The target is a YgjP-like metallopeptidase domain-containing protein from Methylophaga.

Target sequence: MSIIHINDIALQVVRSARRKSIAIKIQDGKVSLHLPKLMPLWLAKQFVMRKQQWIADKLLHYQKRPPERQFVQGELQPFMGEYYPLDIVCETNRQRTHIKLEQKKLIMLAPMNVSSLQVRQTLTRWYKRQAESLLIARVKLLAEQTGLSPKQVKIKSYKARWGSCNLRGEIQLNWQLVQATQAINDYVIIHELCHLQQHNHSKAFWDLVERFDPNYREHRSWLKNHGHQLVI

Starting minibinder sequence: SEKLKEFEKELQKLQDQFFDDAEKAQEASGDNKGDVGEIDFNDPKAYAGYTRILKYLASWAIENGDPELLRKAIAPYKHIQ

Co-folded model of the target and the binder:
């Protein structure tokens, strides 16, 4: 693996014998160039130069990212597109954490020596409970509005996706979605509901998505550019 | 040299056509990859554009007696078939 520079952009070059594409990937504010093993580097450099503005825009978005969460007193936590300060209240005789959203704050009652890991775990459990309540209810509403009815809906923990739909008509949604706006939640739900009728990402599938979410391109773009902010 | 300038001009024209076609295909697909900008050679038009470039390089290498360039032009072509 090697690093090249093109117009002040440092790129890690990754070659793979099985790759049937050339790709520029941006991950954690770092740029990599992925190519077939035998593709000439000069052609790949031309691709990078043509995508130069796109790379710059993406890197700017990474510079504007909020810091990684530390799960500490006063830190803002997202819920349904809004940000709430975490108010950790330590009590001398408390054994277990408890958390509630009240008065525009996420109030956590905790033991005196609560760790950031325990805070993260408590907040994670709270998000999962909200997802069970809010996302399932929202699927029922959108299923009625679209006429696309799933056999089952479950809330899941995923690392690399926001939802899924299997051939049995079962839909799964990532609990981390509850941190985003309702419009983003609706996009993912509609996307998975449309899979009940269109099983791949054909033009027919996207036409169906657009019928129920005319702004789906904006919402899809938001998840691609900012979805990493939802990961805990 | 005039021959080299003409080669470079034609090569640039083929590259521009290849990338222009790939950009149009990406826009038409509606597929939003976010943090990935990709040209997929499983797309017949992208494959044709890439192989057109490689064939031109191979022709130049043969005409000018450059076996190293010829090998570099042919090897990628065999790889993606």
């Amino acid at each position: 693996m090697s690093i090249i520079h093109i117009n002040d952009i440092a790129l890690q070059v990754v070659r793979s014998a099985r790759r049937k594409s050339i790709a520029i990937k941006i991950q954690d504010g770092k740029v990599s160039l992925h190519l077939p093993k035998l593709m000439p580097l000069w052609l790949a450099k031309q691709f990078v130069m043509r995508k130069q503005q796109w790379i710059a825009d993406k890197l700017l978005h990474y510079q504007k990212r909020p810091p990684e969460r530390q799960f500490v007193q006063g830190e803002l936590q997202p819920f349904m597109g809004e940000y709430y300060p975490l108010d950790i209240v330590c009590e001398t005789n408390r054994q277990r954490t408890h958390i509630k959203l009240e008065q525009k704050k996420l109030i956590m009652l905790a033991p005196m020596n609560v760790s950031s890991l325990q805070v993260r775990q408590t907040l994670t459990r709270w998000y999962k409970r909200q997802a069970e309540s809010l996302l399932i209810a929202r699927v029922k509403l959108l299923a009625e509005q679209t006429g696309l009815s799933p056999k089952q809906v479950k809330i899941k923990s995923y690392k690399a996706r926001w939802g899924s739909c299997n051939l049995r008509g079962e839909i799964q949604l990532n609990w981390q979605l509850v941190q985003a706006t309702q419009a983003i939640n609706d996009y993912v739900i509609i996307h998975e509901l449309c899979h009940l009728q269109q099983h791949n990402h054909s033009k027919a599938f996207w036409d169906l998505v657009e019928r129920f979410d005319p702004n789906y391109r904006e919402h899809r773009s938001w998840l691609k550019n900012h979805g990493h902010q939802l990961v805990i | 040299s005039e021959k080299l300038k003409e080669f470079e001009k034609e090569l640039q024209k083929l590259q521009d056509q290849f990338f222009d076609d790939a950009e149009k295909a990406q826009e038409a697909s509606g597929d939003n990859k976010g943090d990935v900008g990709e040209i997929d050679f499983n797309d017949p038009k992208a494959y044709a554009g890439y192989t057109r470039i490689l064939k031109y390089l191979a022709s130049w290498a043969i005409e000018n007696g450059d076996p190293e360039l010829l090998r570099k032009a042919i090897a990628p072509y065999k790889h993606i078939q």

Every structure and every effect on binding described here is a computed prediction, not a measurement.

Q: If we make F19->M + D35->R + L57->M in the binder, do we lose affinity?

A: Yes, predicted affinity falls, and the starting design remains the running best. Binder F19, on helix 1, lies against target L43, Q46, F47 and R50. The binder's loop residue D35 forms a salt bridge with target K58, and its L57 meets target W42. The mutant has no reliable pose, so the lost ring and the reversed charge are only suspects.

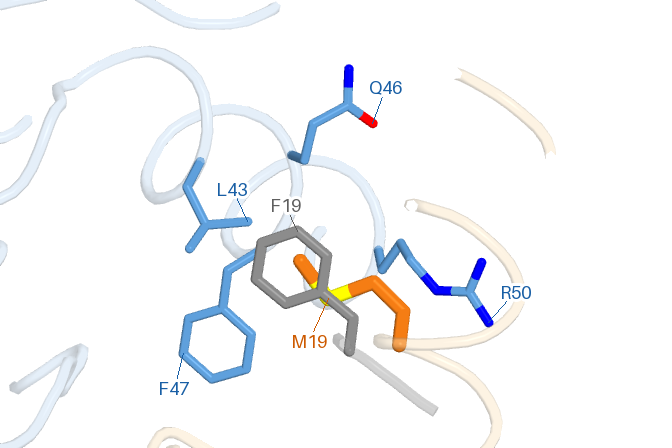
F19->M beside target L43, Q46, F47 and R50, with the old side chain gray, the new one orange and target residues blue. Here and below, any dashes link polar atoms that lie close in one sampled model; the description keeps to bonds found in a majority of the models.

Q: Would you classify binding after D35->N as increased, decreased or unchanged?

A: Increased, in the prediction, and this mutant becomes the running best. Binder N35 keeps the backbone hydrogen bond and packing with target I26, but gives up the salt bridge to target K58 and a hydrogen bond to target Y62. Those losses do not explain a gain; perhaps a neutral amide is easier to shield from water.

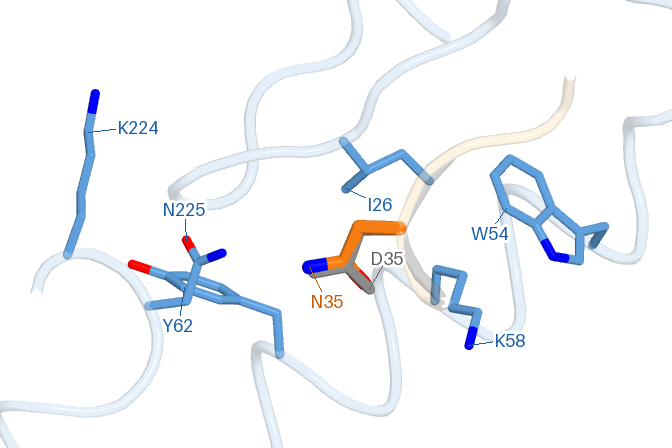
D35->N with target I26, W54, K58 and Y62.

Q: Does N35->D + A75->G favour or disfavour binding?

A: It disfavours predicted binding, so neither edit is kept. Binder D35 recovers its salt bridge with target K58, while position 75, on helix 3, only grazes target L38 either way. Glycine may loosen that helix, but we have already seen aspartate trail asparagine at 35 on its own.

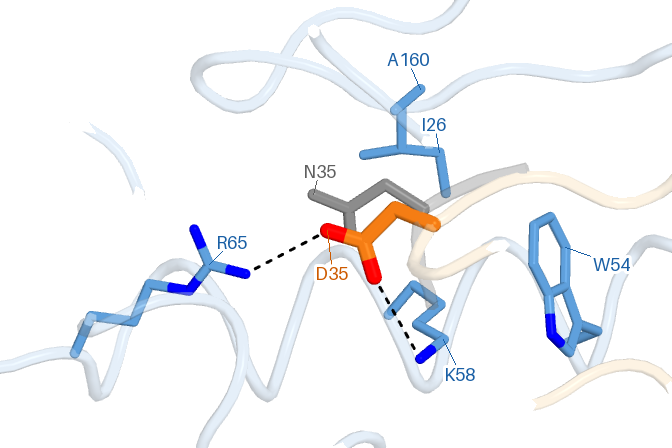
N35->D with target I26, W54 and K58.

Q: Will the target be bound less tightly after V36->L + E38->W + P76->F?

A: Yes, far less tightly by prediction, and the running best stands. Binder E38, on a short strand, pairs with target R19 and hydrogen-bonds to target S21, while binder V36 and P76 rest on target K25 and L38 respectively. Tryptophan removes a charge and may crowd the strand, but the mutant cannot be placed with confidence and no single edit can be blamed.

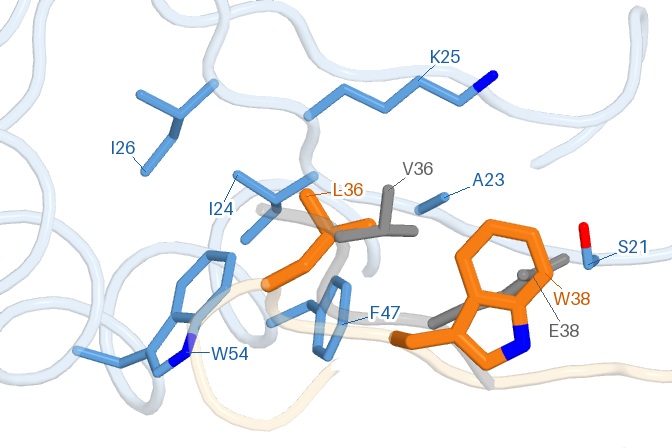
E38->W and V36->L, laid onto the earlier pose, with target S21, A23 and K25.

Q: Does Q26->M + Y50->S strengthen the binder's hold on the target?

A: No, modelled binding gets much weaker, and we drop both edits. In the running best, Q26 hydrogen-bonds to target K51, and Y50, on helix 2, covers target M39 and L43. No dependable pose emerges for the mutant. Methionine is a poor hydrogen-bond partner, and serine is probably too small to cover that hydrophobic patch.

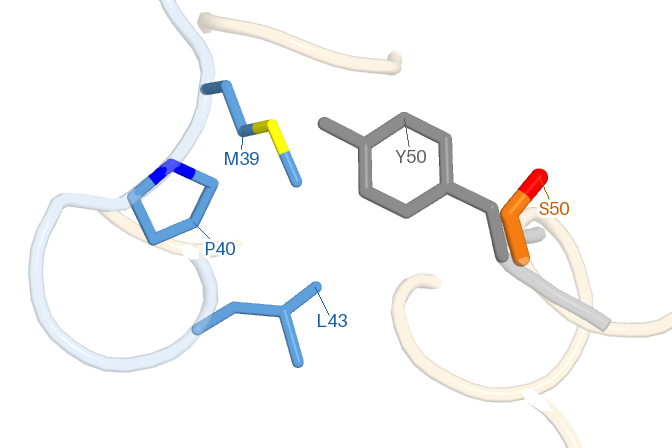
Y50->S, laid onto the earlier pose, with target M39, P40 and L43.

Q: If we make Q26->Y + Q81->R, does it cost us affinity?

A: Yes, computed affinity falls, so the running best is unchanged. Binder Q26 loses its hydrogen bond to target K51, the terminal Q81 loses its backbone hydrogen bond to target K20, and neither replacement finds a lasting partner. Binder Q15 also comes away from target W42 and L43, which may add to the cost.

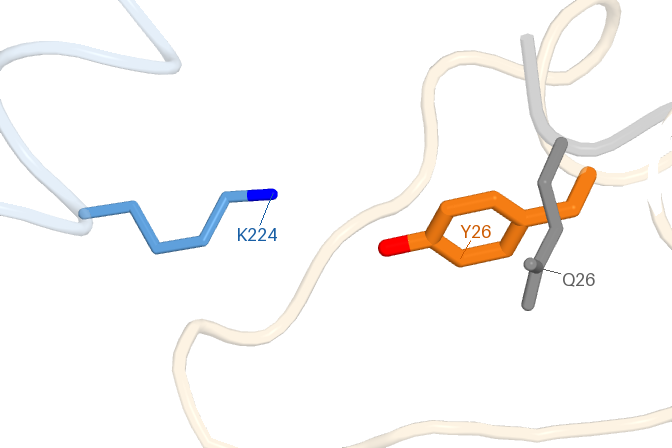
Q26->Y with target K224.

Q: Is binding increased, decreased or unchanged by F18->L + V36->P + K45->V?

A: Predicted binding is increased, and all three edits enter the running best. Binder L18 reaches target L43, where F18 had no steady contact. Binder P36 trades valine's packing on target K25 for target W54 and a backbone hydrogen bond to target K51, while binder N35 lets go of target I26. Binder position 45 stays out of the interface. Proline may set the loop in a useful shape, though we cannot divide the credit.

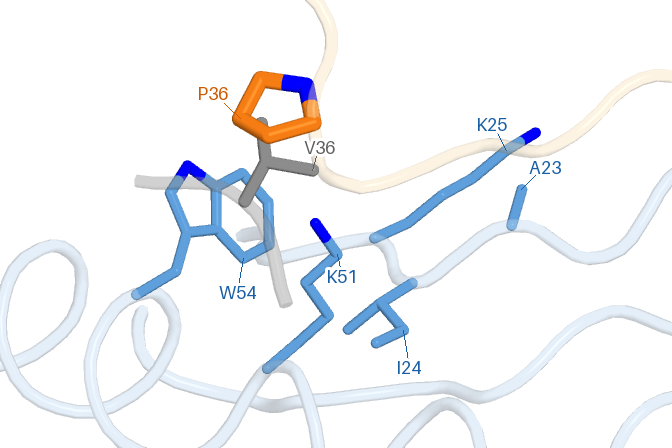
V36->P with target K25, K51 and W54.

Q: What does D16->L do, favour binding or disfavour it?

A: It disfavours binding in the model, so we keep D16. Either side chain on helix 1 only brushes target R50, but an acid plausibly suits that positive neighbourhood better than leucine. Farther off, binder Y50 loses contact with target P40, and binder H79 loses a backbone hydrogen bond to target K20.

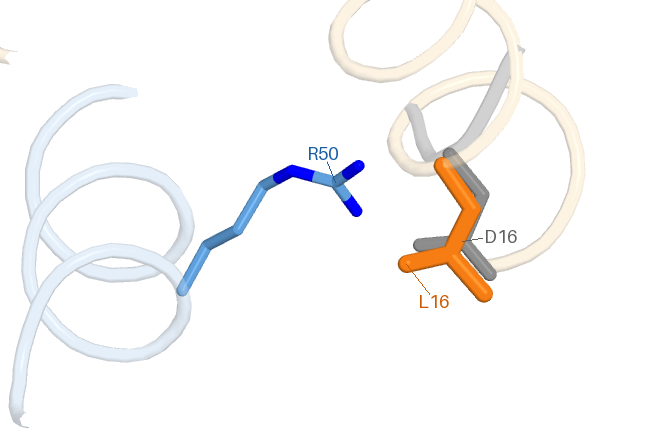
D16->L with target R50.

Q: Will the target be held less tightly after E23->D + P76->Y?

A: No, it is predicted to be held more tightly, and this is the new running best. Binder D23 keeps the salt bridges to target R50 and K51. On helix 3, proline met only target L38, whereas tyrosine spreads across L38, M39 and P40. That broader hydrophobic cover is a likely reason, although the edits are not tested apart.

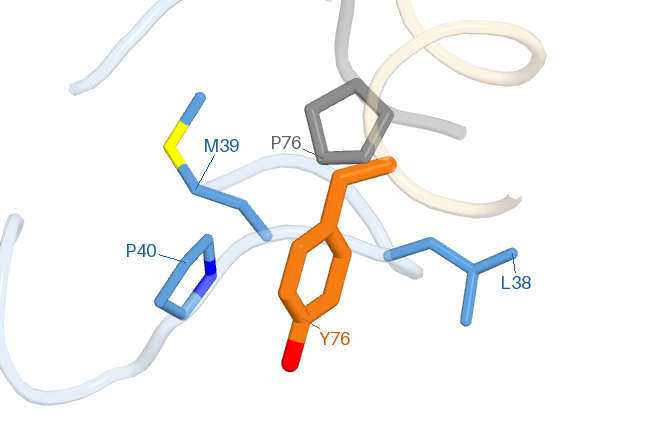
P76->Y with target L38, M39 and P40.

Q: Does H79->E strengthen the binder's grip?

A: No, predicted binding stays roughly where it was, and H79 remains. Histidine touches target A17 and L38 and hydrogen-bonds to the L38 backbone. Glutamate touches target P36 and L38 and bonds to the backbone of K37, L38 and M39. The extra bonds may be offset as binder L18 and I80 lose their packing.

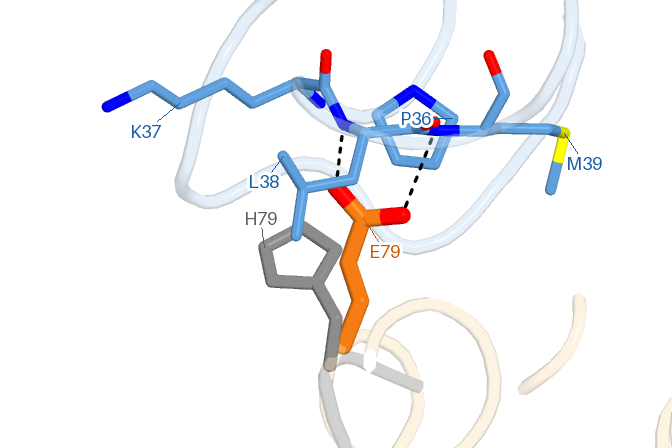
H79->E with target P36, K37, L38 and M39.

Q: If we make F19->D + F41->Y, do we lose affinity?

A: Yes, predicted affinity falls steeply, and neither edit is carried forward. Aspartate puts a charge where binder F19 lay against target L43 and F47. Binder F41, in a loop, nestles among target K20, S21, I22 and M39, where an added hydroxyl may not fit. Either could be responsible, and the mutant gives no trustworthy structure to inspect.

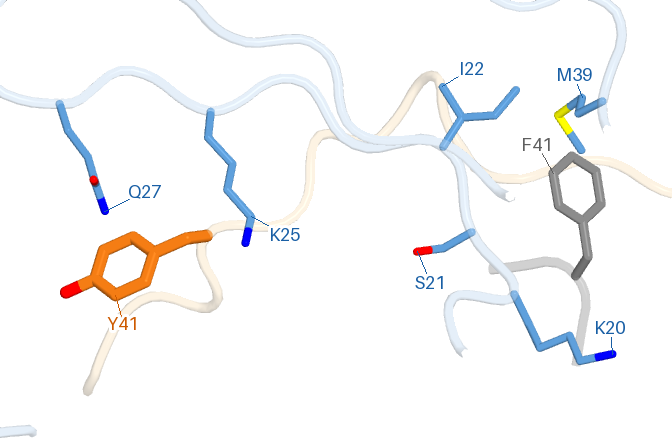
F41->Y, laid onto the earlier pose, with target K20, S21, I22 and M39.

Q: How would you classify binding with D31->Y + I39->L: increased, decreased or unchanged?

A: About unchanged, as computed, so the running best stays. Binder loop position 31 leaves target W206 and R220 for W162, Y187, V188 and H191, with a hydrogen bond to E192. Binder L39 preserves the backbone bond to target I22 and the packing on target F47. Tyrosine's new contacts bring no net gain, perhaps because binder Q15 and L18 lose some packing.

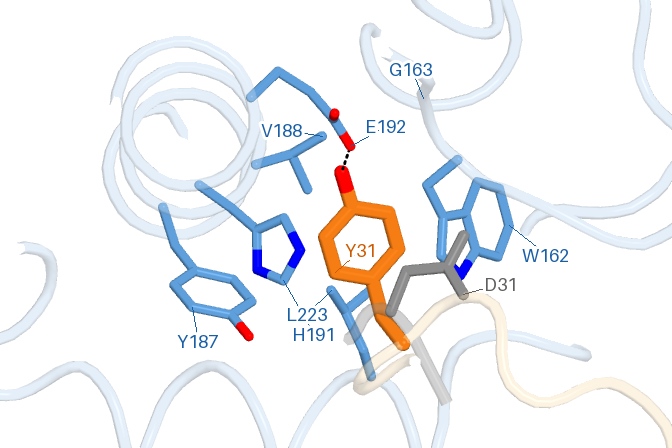
D31->Y with target W162, Y187, V188, H191 and E192.

Q: Would you say Q12->E + N35->M favours or disfavours binding?

A: It is predicted to disfavour binding, and we set it aside. Binder Q12 hydrogen-bonds to target Q46 and glutamate does not, possibly because it lacks the amide's donor group. Binder position 35 goes from skimming target W54 to skimming target K224, so methionine finds little to bury itself against.

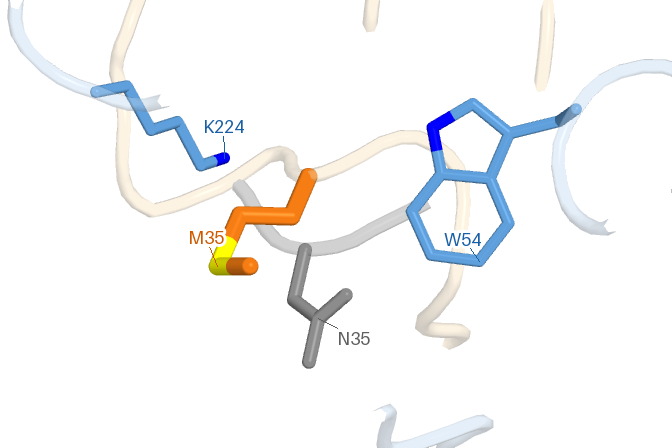
N35->M with target W54 and K224.

Q: Will the target be bound less tightly after F19->I + S29->T + I80->D?

A: Yes, much less tightly in the model, and the running best holds. Binder I19 no longer reaches target L43, binder D80 hardly meets target K20 where isoleucine packed, and position 29 has no steady contact either way. The binder shifts, and its D23 loses the salt bridge to target R50 while its D16 gains one. The F19 ring may help seat helix 1, but this mutant does not isolate it.

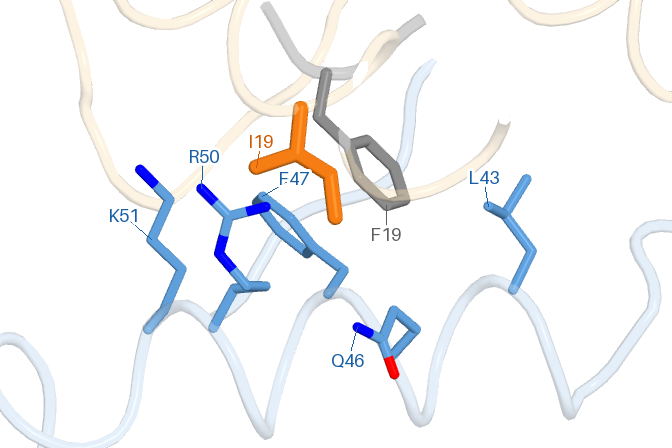
F19->I with target L43, Q46, F47 and R50.

Q: Does E38->H + Y76->I + I80->W strengthen the hold on the target?

A: No, predicted binding gets weaker, and none of these edits is kept. Binder H38 retains glutamate's contacts with target S21 and A23, and binder W80 still leans on target K20. Binder I76, however, covers target L38 and P40 without reaching M39, and binder L18 leaves target L43. Thinner hydrophobic packing may account for the drop.

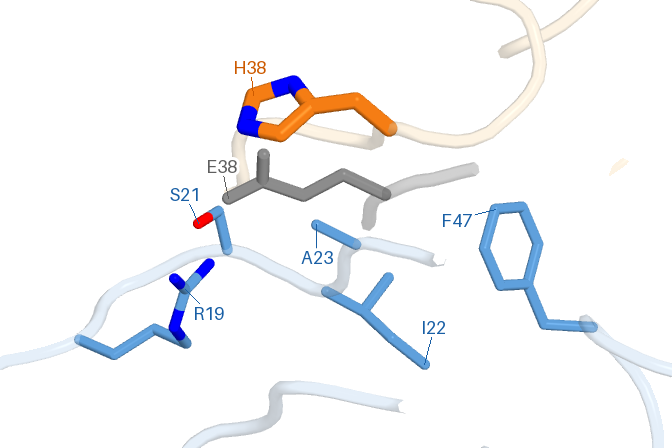
E38->H with target R19, S21 and A23.

Q: If we make I39->H, do we give up affinity?

A: Yes, expected affinity falls sharply, so I39 stays. This binder strand residue pairs its backbone with target I22 and sets its side chain against target F47. With histidine, no convincing pose is found. Since leucine was tolerated here alongside D31->Y, the site seems to want an aliphatic side chain rather than a polar ring.

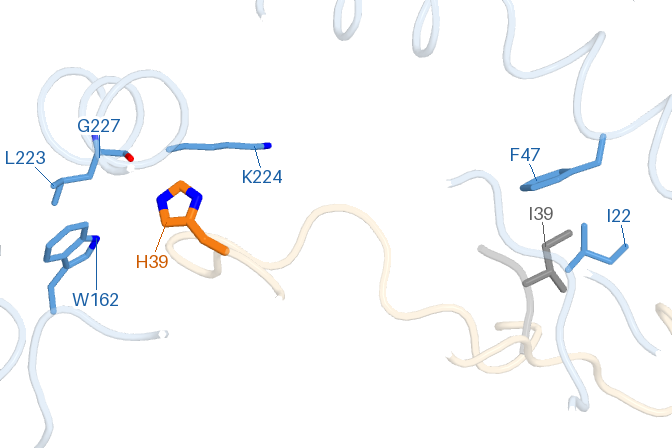
I39->H, laid onto the earlier pose, with target I22 and F47.

Q: Does Q15->G + D20->E leave binding increased, decreased or unchanged?

A: Roughly unchanged, by prediction, and the running best is retained. Glycine gives up most of binder Q15's contact with target W42, L43 and Q46, and binder E20 lacks aspartate's salt bridge to target R50. New hydrogen bonds, including one from binder D16 to target Q46, may compensate, but the contacts do not fully explain the tolerance.

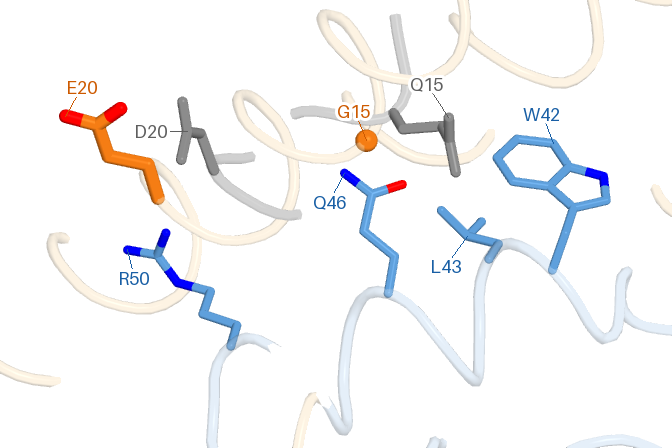
Q15->G and D20->E with target W42, L43, Q46 and R50.

The best design overall carries F18->L + E23->D + D35->N + V36->P + K45->V + P76->Y. It ranks far above the start in predicted binding, and its interface is modelled with confidence.

Its sequence: SEKLKEFEKELQKLQDQLFDDADKAQEASGDNKGNPGEIDFNDPVAYAGYTRILKYLASWAIENGDPELLRKAIAYYKHIQ

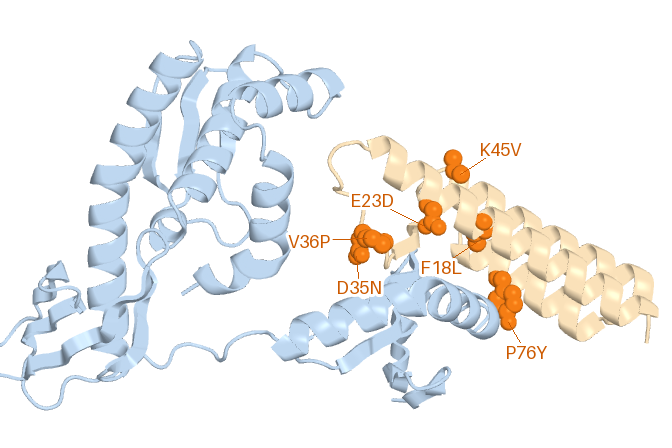
The whole final complex, with the target pale blue, the binder pale orange and side chains that differ from the start as orange spheres.

So what does this target want from a binder? The predictions favour hydrophobic cover over target L38, M39, P40, L43 and F47, supplied by aromatic residues at binder positions 19, 41, 50 and 76 and an aliphatic one at 39. Only position 39 among these is tested alone; the case for the rings rests on combined edits. In the best design, binder G37, I39 and F41 also pair backbone to backbone with target I24, I22 and K20.

Around that core, the favoured binders have an acid at 23 facing target R50 and K51, aspartate rather than leucine at 16, glutamine at 12 and proline at 36. Asparagine outranks aspartate at 35, at least while 36 is valine. The predictions argue against histidine at 39, against replacing the rings at 19 and 50 with smaller or polar side chains, and against assuming that an extra salt bridge or hydrogen bond must tighten binding.